Biochemist: The target is a PDZ domain-containing protein from Acidobacteriota: MPSYADSSDGLKLDGVREGSPAEKAGLKAGDKVVKLAGRDVRNVYDYTQALSEMKAGQEYEVEVLRDGQRLTFKITPAVRK

The starting antibody Fv, numbered sequentially along each chain, is: VH: EVQLVESGGGLVQPGGSLRLSCAASGFTFGKSSMHWVRQAPGKGLEWVAAIAILLRNTYYADSVKGRFTISADTSKNTAYLQMNSLRAEDTAVYYCSRIDPPNLTMVWGQGTLVTVSS VL: DIQMTQSPSSLSASVGDRVTITCRASQDISRFLAWYQQKPGKAPKLLIYSADKLESGVPSRFSGSRSGTDFTLTISSLQPEDFATYYCQQQNNFTTTFGQGTKVEIK

The predicted pose of the binder on its target:
């Protein structure tokens, strides 16, 4: 089966919690995360590796595909809950 | 040693609500993903919900969307599953579990029984 | 969601038999598949992770393999303690769906 650009790589967000770092950054349900904290994200393994390297209270870049467009946001993991 | 202990199961009437808790220890809770998996009597394993705690992105099985809410409290190292509008088909043992990022291994709790019956 | 089609749903075998259980993913999941053993009244026990890596403490008669989206759990010589239900689980995304299970029964 041929693979097309943008076809299956990335981690889709099904939802973000109200008040969460993802919501505050401007991420939305349906976004496909393709880069986080400098790491390319193709799947949950890449996503969780990026999370393991991040620190609460520090700002990072996140890139997503949304409606065929690549967008970049700034995200800061919460220091608290 | 990683430990996950579920609690909060019980008997509830259809349409009712119940909150399950998963107390976690032995790992960095805030950087983990936590999952709920259920098993109806005599049936297979069914994934229910997940939360990646650091950024709070959430995922739900279609069968529970709009009725169940997964959450986590990092000050208590505890994940929760709020179950609303319960139906008979939600009767199951509910396990919490954690996927270890380096090896993608899943650690399971012992489960808590939820019975939805009139 | 990624569908995991597991087969067979049950099988009967004798001690010493070679047993093969398969799972097919509805789309590419790379190597992110786990195999579990479950006995009645117990939580599932991890056997294989990342398609072919043996979990610590699991006997070497268990092995896993991958060909594209087809995954296989093999028990090279079935032992009495191996009569159980086996599940695959894909872990390529956070919606970590399971196969339907395979019950391995004594013949």
């Amino acid at each position: 089966m041929p693979s097309y650009a943008d076809s299956s790589d990335g981690l889709k967000l099904d939802g973000v919690r109200e008040g969460s770092p993802a919501e505050k950054a401007g991420l939305k349900a349906g976004d496909k995360v393709v880069k986080l904290a400098g790491r390319d994200v193709r799947n949950v393994y890449d996503y969780t590796q990026a999370l393991s390297e991040m620190k609460a209270g520090q700002e990072y870049e996140v890139e997503v595909l949304r409606d065929g467009q690549r967008l970049t946001f700034k995200i800061t993991p919460a220091v608290r809950k | 040693e990683v430990q996950l202990v579920e609690s909060g199961g019980g008997l509830v009437q259809p349409g009712g609500s119940l909150r399950l808790s998963c107390a976690a220890s032995g790992f960095t809770f805030g950087k983990s993903s936590m999952h709920w998996v259920r098993q109806a009597p005599g049936k297979g394993l069914e994934w229910v919900a997940a939360i990646a705690i650091l950024l709070r992105n959430t995922y739900y099985a279609d069968s529970v969307k709009g009725r169940f809410t997964i959450s986590a409290d990092t000050s208590k190292n505890t994940a929760y599953l709020q179950m609303n509008s319960l139906r008979a088909e939600d009767t199951a043992v509910y396990y919490c579990s954690r996927i270890d990022p380096p090896n993608l291994t899943m650690v399971w709790g012992q489960g808590t029984l939820v019975t939805v019956s009139s | 969601d990624i569908q995991m089609t597991q087969s067979p749903s049950s099988l009967s075998a004798s001690v010493g038999d070679r047993v093969t259980i398969t799972c097919r993913a509805s789309q590419d999941i790379s190597r992110f598949l786990a195999w579990y053993q479950q006995k009645p009244g117990k939580a599932p026990k991890l056997l294989i992770y990342s398609a072919d890596k043996l979990e610590s403490g699991v006997p070497s008669r268990f092995s896993g393999s991958r060909s594209g989206t087809d995954f296989t759990l093999t028990i090279s010589s079935l032992q009495p303690e191996d009569f159980a239900t086996y599940y695959c689980q894909q872990q390529n995304n956070f919606t970590t769906t399971f196969g339907q299970g395979t019950k391995v029964e004594i013949k």

Structural biologist: Every structure and outcome here reflects a computed view of the interface, not a laboratory measurement.

Biochemist: How does heavy Arg56→Tyr affect recognition of the target?

Structural biologist: Predicted recognition improves, making this variant the template for further substitutions. In CDR-H2, tyrosine still lies against target Arg17 but gives up a backbone hydrogen bond to it and contact with target Ser20. Removing a positive charge beside Arg17 may help.

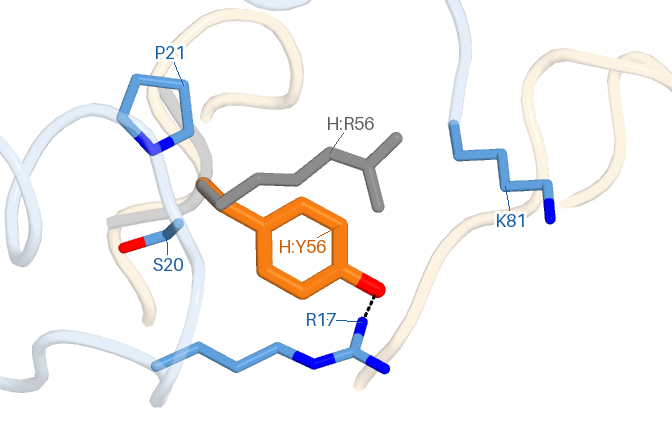
Heavy Arg56→Tyr, old side chain gray and new orange, with target Arg17 and Ser20 in blue. Only one of the repeated predictions is pictured each time, with dashes for its possible hydrogen bonds; the text follows the consensus of the predictions, so the two can differ.

Biochemist: Is binding better or worse after heavy Tyr56→His and Tyr59→Pro?

Structural biologist: Far worse, as modelled. The pose shifts, and histidine meets target Ser20, Pro21 and Ala22. Proline loses the tyrosine's hydrogen bond to target Lys12's backbone and its packing against target Leu13. Either substitution could be responsible.

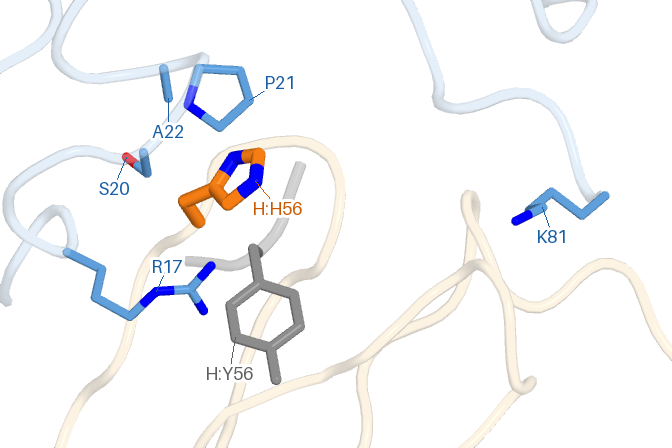
Heavy Tyr56→His with target Arg17, Ser20, Pro21 and Ala22.

Biochemist: Does heavy Ile53→Thr hurt or help?

Structural biologist: It hurts predicted binding. Neither residue steadily touches the target, but neighbouring heavy Leu54 loses contact with target Leu51, so isoleucine may support CDR-H2's shape.

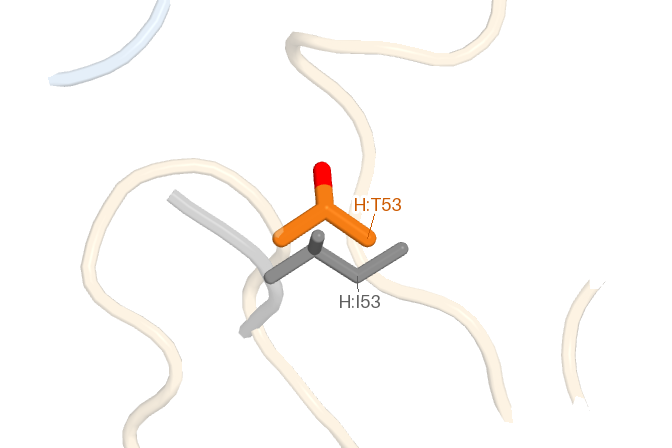
Heavy Ile53→Thr, with no target residue close enough to draw.

Biochemist: Do heavy Thr58→Leu and light Arg31→Lys strengthen or weaken binding?

Structural biologist: They are predicted to weaken it. The pose shifts, heavy position 58 switches its backbone hydrogen bond from target Gly15 to Asp14, and heavy Leu55 leaves target Pro77. Light position 31, in CDR-L1, makes no steady contact either way.

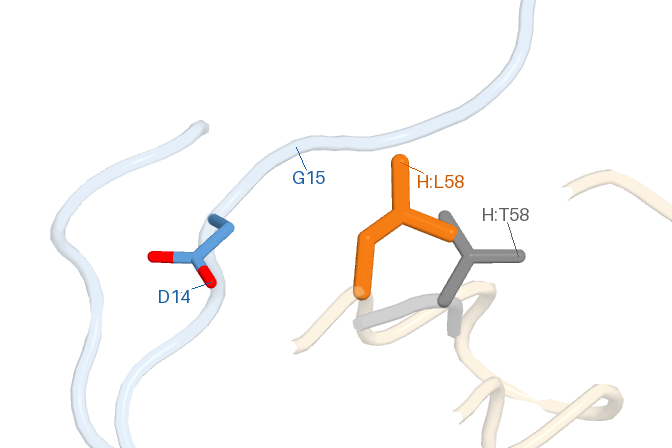
Heavy Thr58→Leu with target Asp14 and Gly15.

Biochemist: How does heavy Leu54→Glu affect the thermodynamic favourability of binding?

Structural biologist: Computed favourability goes down. Leucine rests against target Leu51, Met54 and Pro77, whereas glutamate keeps only Pro77. A carboxylate probably suits this hydrophobic patch poorly.

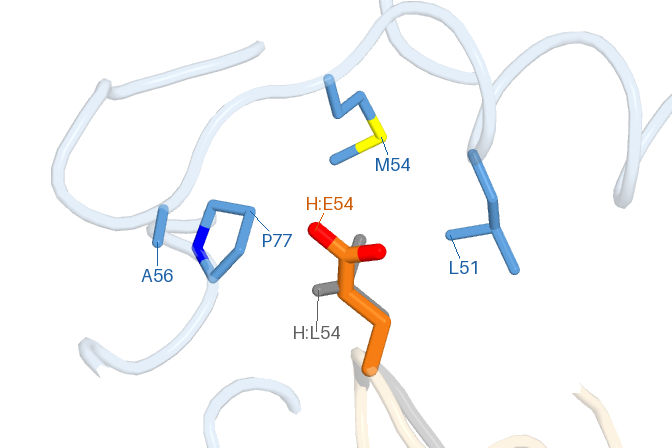
Heavy Leu54→Glu with target Leu51, Met54 and Pro77.

Biochemist: What do heavy Pro102→Ile and Leu104→Val do to recognition?

Structural biologist: Predicted recognition suffers. In CDR-H3, proline grazes target Tyr45 and Gln49, while isoleucine finds no steady partner. Valine keeps leucine's contact with Tyr45. These small differences don't clearly explain the result.

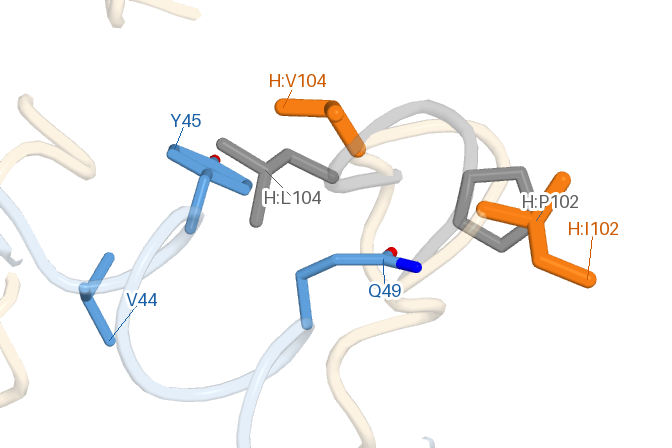
Heavy Pro102→Ile and Leu104→Val with target Val44, Tyr45 and Gln49.

Biochemist: Is binding better or worse with heavy Leu55→His and Leu104→His?

Structural biologist: Far worse in the prediction, with no reliable placement of the antibody. Heavy Leu55 normally nestles among target Leu36, Leu51, Ile75 and Pro77, and heavy Leu104 meets target Tyr45. Polar histidines plausibly disrupt that packing.

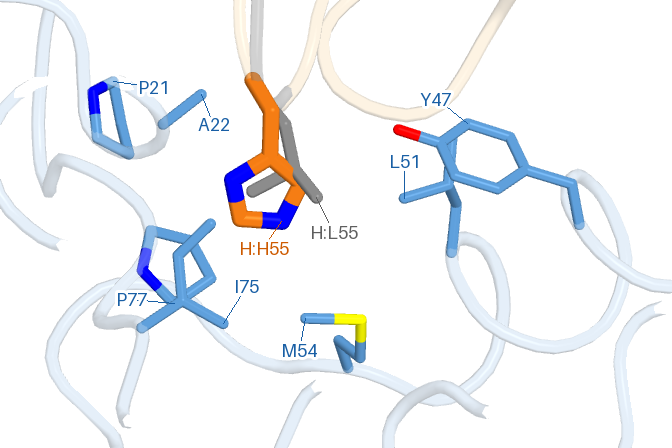
Heavy Leu55→His laid onto the template's pose, with target Leu51, Ile75 and Pro77.

Biochemist: Do heavy Lys31→Ala and light Asn92→Ser hurt or help?

Structural biologist: They hurt predicted binding greatly, leaving the pose uncertain. In the template, the CDR-H1 lysine hydrogen-bonds to the backbone of target Ser52 and Met54, which alanine's side chain cannot do. The CDR-L3 asparagine pairs backbone to backbone with target Val44.

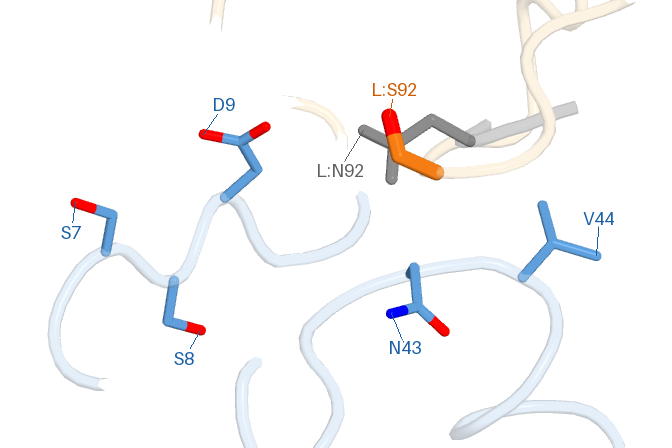
Light Asn92→Ser with target Asn43 and Val44.

Biochemist: Do light Phe94→Tyr and Thr96→Phe strengthen or weaken binding?

Structural biologist: They are predicted to strengthen it, and both enter the template. Tyrosine preserves CDR-L3's contacts with target Leu11, Val44 and Tyr47. The new phenylalanine reaches Val44, where threonine has no steady contact. Extra hydrophobic coverage may help, though neither substitution is tested alone.

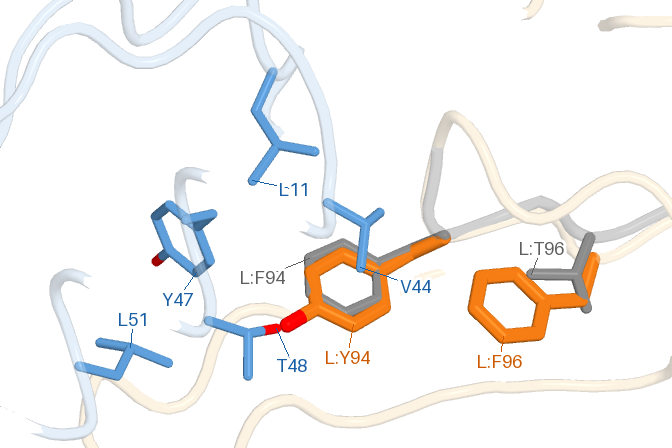
Light Phe94→Tyr and Thr96→Phe with target Leu11, Val44 and Tyr47.

Biochemist: How does favourability respond to heavy Leu54→Arg with light Asn92→Ser?

Structural biologist: Computed favourability falls sharply. Arginine still touches target Leu51 and Pro77, and serine keeps the backbone bond to target Val44. However, heavy Lys31 loses both its hydrogen bonds to the target backbone, perhaps disturbed by the added positive charge.

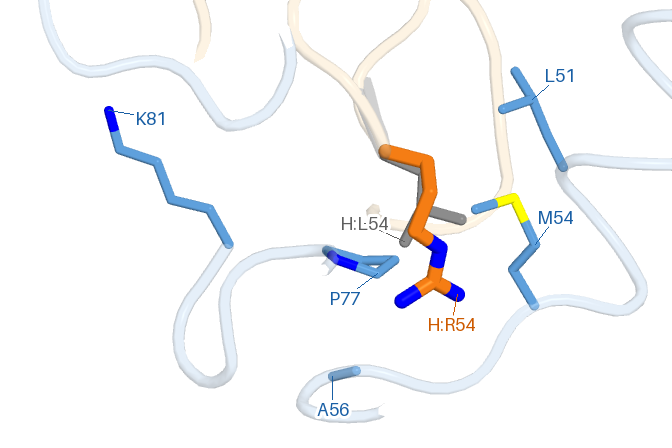
Heavy Leu54→Arg with target Leu51, Met54 and Pro77.

Biochemist: What happens to recognition with heavy Leu55→Ser and light Phe32→Asp?

Structural biologist: Predicted recognition suffers badly, and no dependable pose emerges. The leucine fills the hydrophobic pocket around target Leu51 and Ile75, while the CDR-L1 phenylalanine covers target Asn43 and Tyr45. Small polar replacements probably cannot supply that packing.

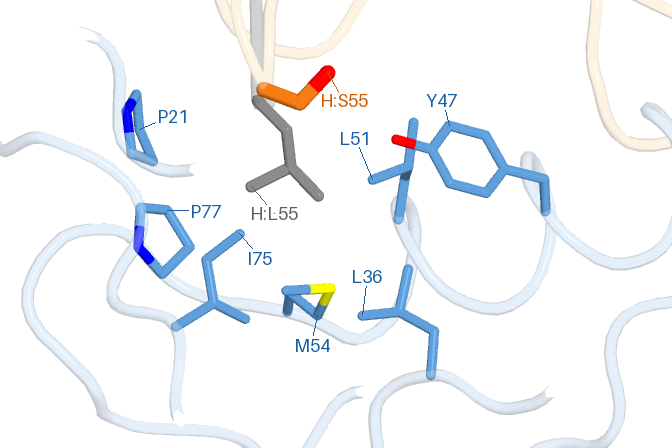
Heavy Leu55→Ser laid onto the template's pose, with target Leu36, Leu51 and Ile75.

Biochemist: Is binding better or worse after heavy Tyr59→Ser and light Phe32→Trp?

Structural biologist: It is expected to be far worse. Serine keeps contact with target Asp14 but loses the hydrogen bond to target Lys12. Tryptophan retains target Tyr45 but not Asn43, and heavy Leu55 loses target Leu36, suggesting a poorer fit in several places.

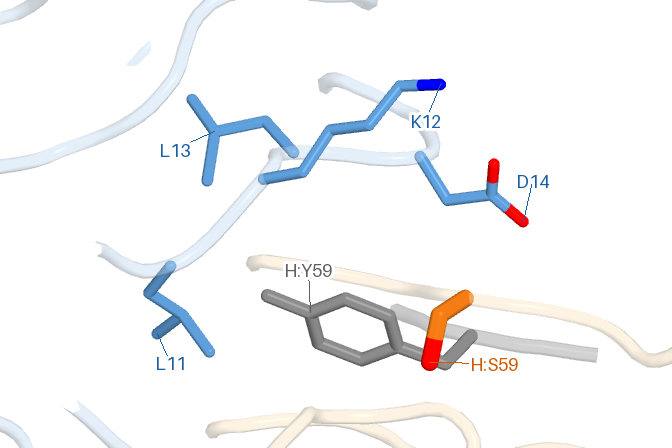
Heavy Tyr59→Ser with target Lys12, Leu13 and Asp14.

Biochemist: Does light Asn92→Ser alone hurt or help?

Structural biologist: Neither: predicted binding is about the same, and the template keeps asparagine. The bond to target Val44 uses the backbone and survives. This points to heavy Leu54→Arg, and less directly heavy Lys31→Ala, as the damaging substitutions in the earlier pairs.

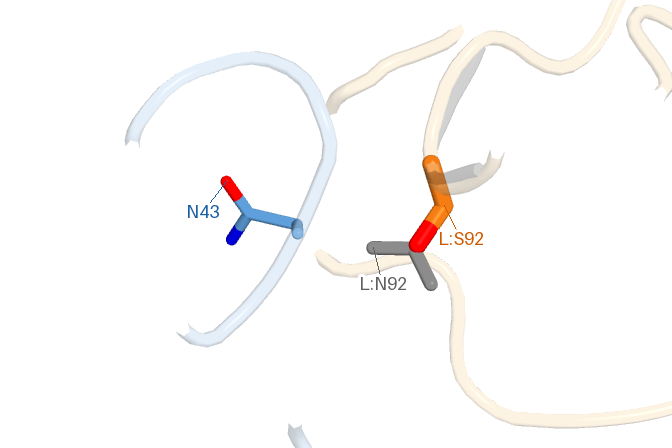
Light Asn92→Ser with target Asn43.

Biochemist: Do heavy Tyr56→Asn and Leu104→Phe strengthen or weaken binding?

Structural biologist: They are predicted to weaken it. Asparagine touches target Arg17 and Ser20 but lacks the hydrogen bond that tyrosine makes to Arg17 in this template. Phenylalanine keeps target Tyr45 but loses Val44, possibly because its ring fits less well.

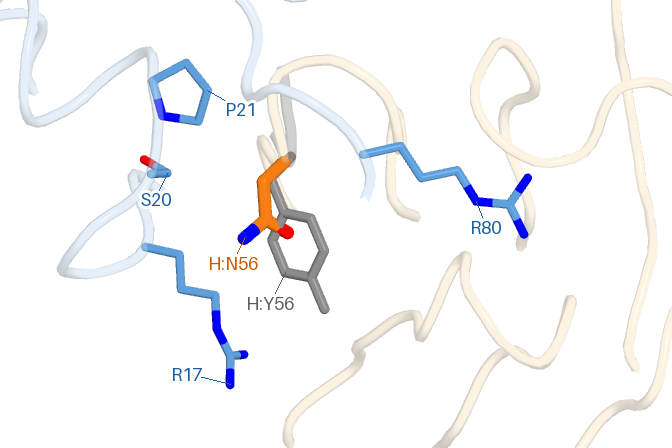
Heavy Tyr56→Asn with target Arg17 and Ser20.

Biochemist: How do heavy Tyr56→Phe and Leu104→Gly affect favourability?

Structural biologist: Modelled favourability goes down. Phenylalanine stays against target Arg17, now hydrogen-bonding backbone to backbone. Glycine gives up leucine's packing against target Val44 and Tyr45, a plausible cost, though not an isolated one.

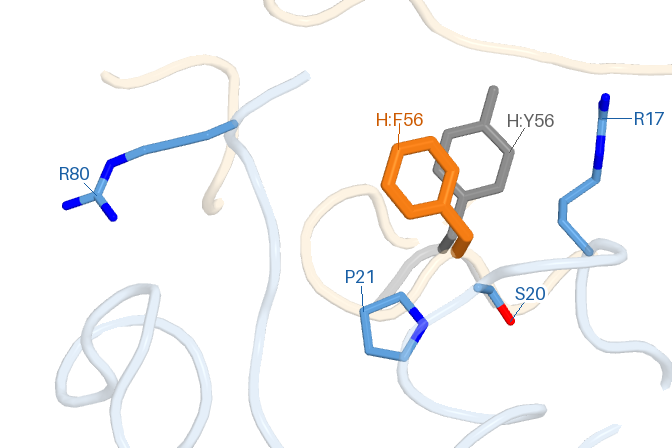
Heavy Tyr56→Phe with target Arg17 and Ser20.

Biochemist: How does recognition change with heavy Tyr56→Gly and Pro102→Leu?

Structural biologist: Predicted recognition improves, and both join the template. Glycine trades tyrosine's contacts with target Arg17 for a backbone hydrogen bond, and heavy Leu55 gains another with target Ala22. Leucine at heavy 102 only brushes target Tyr45 and Gln49. Glycine's flexibility may let CDR-H2 settle, but either substitution could contribute.

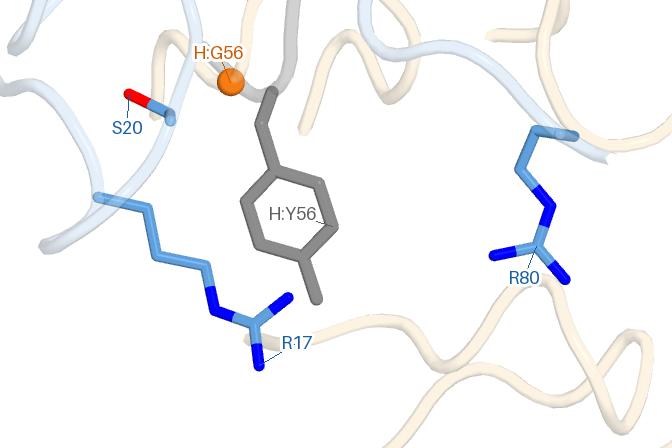
Heavy Tyr56→Gly with target Arg17, Ser20 and Arg80.

Biochemist: Is binding better or worse after heavy Gly30→Asp and Asn57→Thr?

Structural biologist: Better, as predicted, and both are kept. Aspartate gives CDR-H1 a salt bridge to target Arg80, where glycine has no steady contact. Threonine preserves asparagine's packing against target Leu13 and hydrogen bond to target Tyr47. Nearby, heavy Thr58 gains a backbone bond with target Asp14, while heavy Tyr59 loses its bond to target Lys12. The credit belongs to the pair.

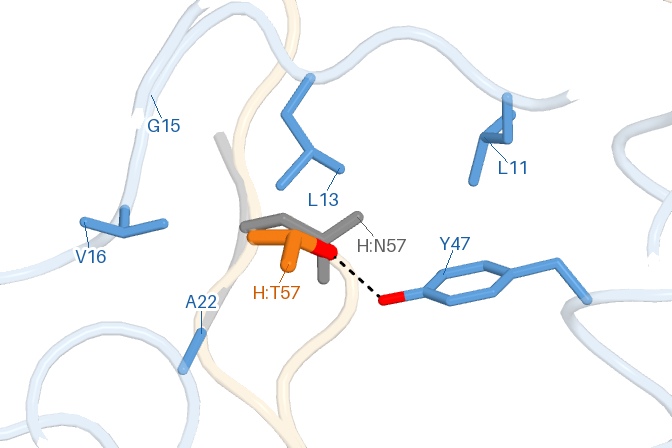
Heavy Asn57→Thr with target Leu13, Gly15 and Tyr47.

Biochemist: Which design is best overall?

Structural biologist: This last template, predicted to bind far better than the start, carries heavy Asp30, Gly56, Thr57 and Leu102 with light Tyr94 and Phe96: VH: EVQLVESGGGLVQPGGSLRLSCAASGFTFDKSSMHWVRQAPGKGLEWVAAIAILLGTTYYADSVKGRFTISADTSKNTAYLQMNSLRAEDTAVYYCSRIDPLNLTMVWGQGTLVTVSS VL: DIQMTQSPSSLSASVGDRVTITCRASQDISRFLAWYQQKPGKAPKLLIYSADKLESGVPSRFSGSRSGTDFTLTISSLQPEDFATYYCQQQNNYTFTFGQGTKVEIK

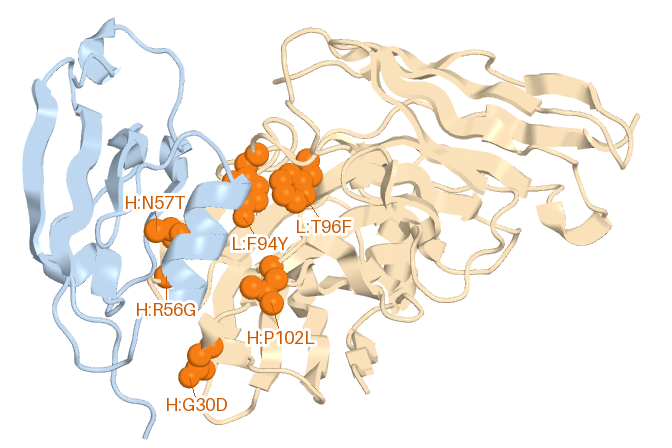
The final complex, target pale blue and antibody pale orange, with side chains that differ from the start as orange spheres.

Biochemist: What does this target want from a binder?

Structural biologist: The predictions favour hydrophobic anchors beside backbone pairing. Heavy Leu54 and Leu55 cover the patch around target Leu51, while heavy Gly56 and Thr58 pair with the backbone of target Asp14, Gly15 and Arg17. Heavy Leu104 and aromatics at light 32, 94 and 96 cover target Val44 and Tyr45. Polar support comes from heavy Lys31 against the target backbone, heavy Asp30 against target Arg80, and heavy Thr57 against target Tyr47.

They disfavour charge at heavy 54 and threonine in place of heavy Ile53. On the evidence of paired substitutions only, they also disfavour polar residues at heavy 55 and replacing heavy Lys31, Tyr59 or Leu104, or light Phe32.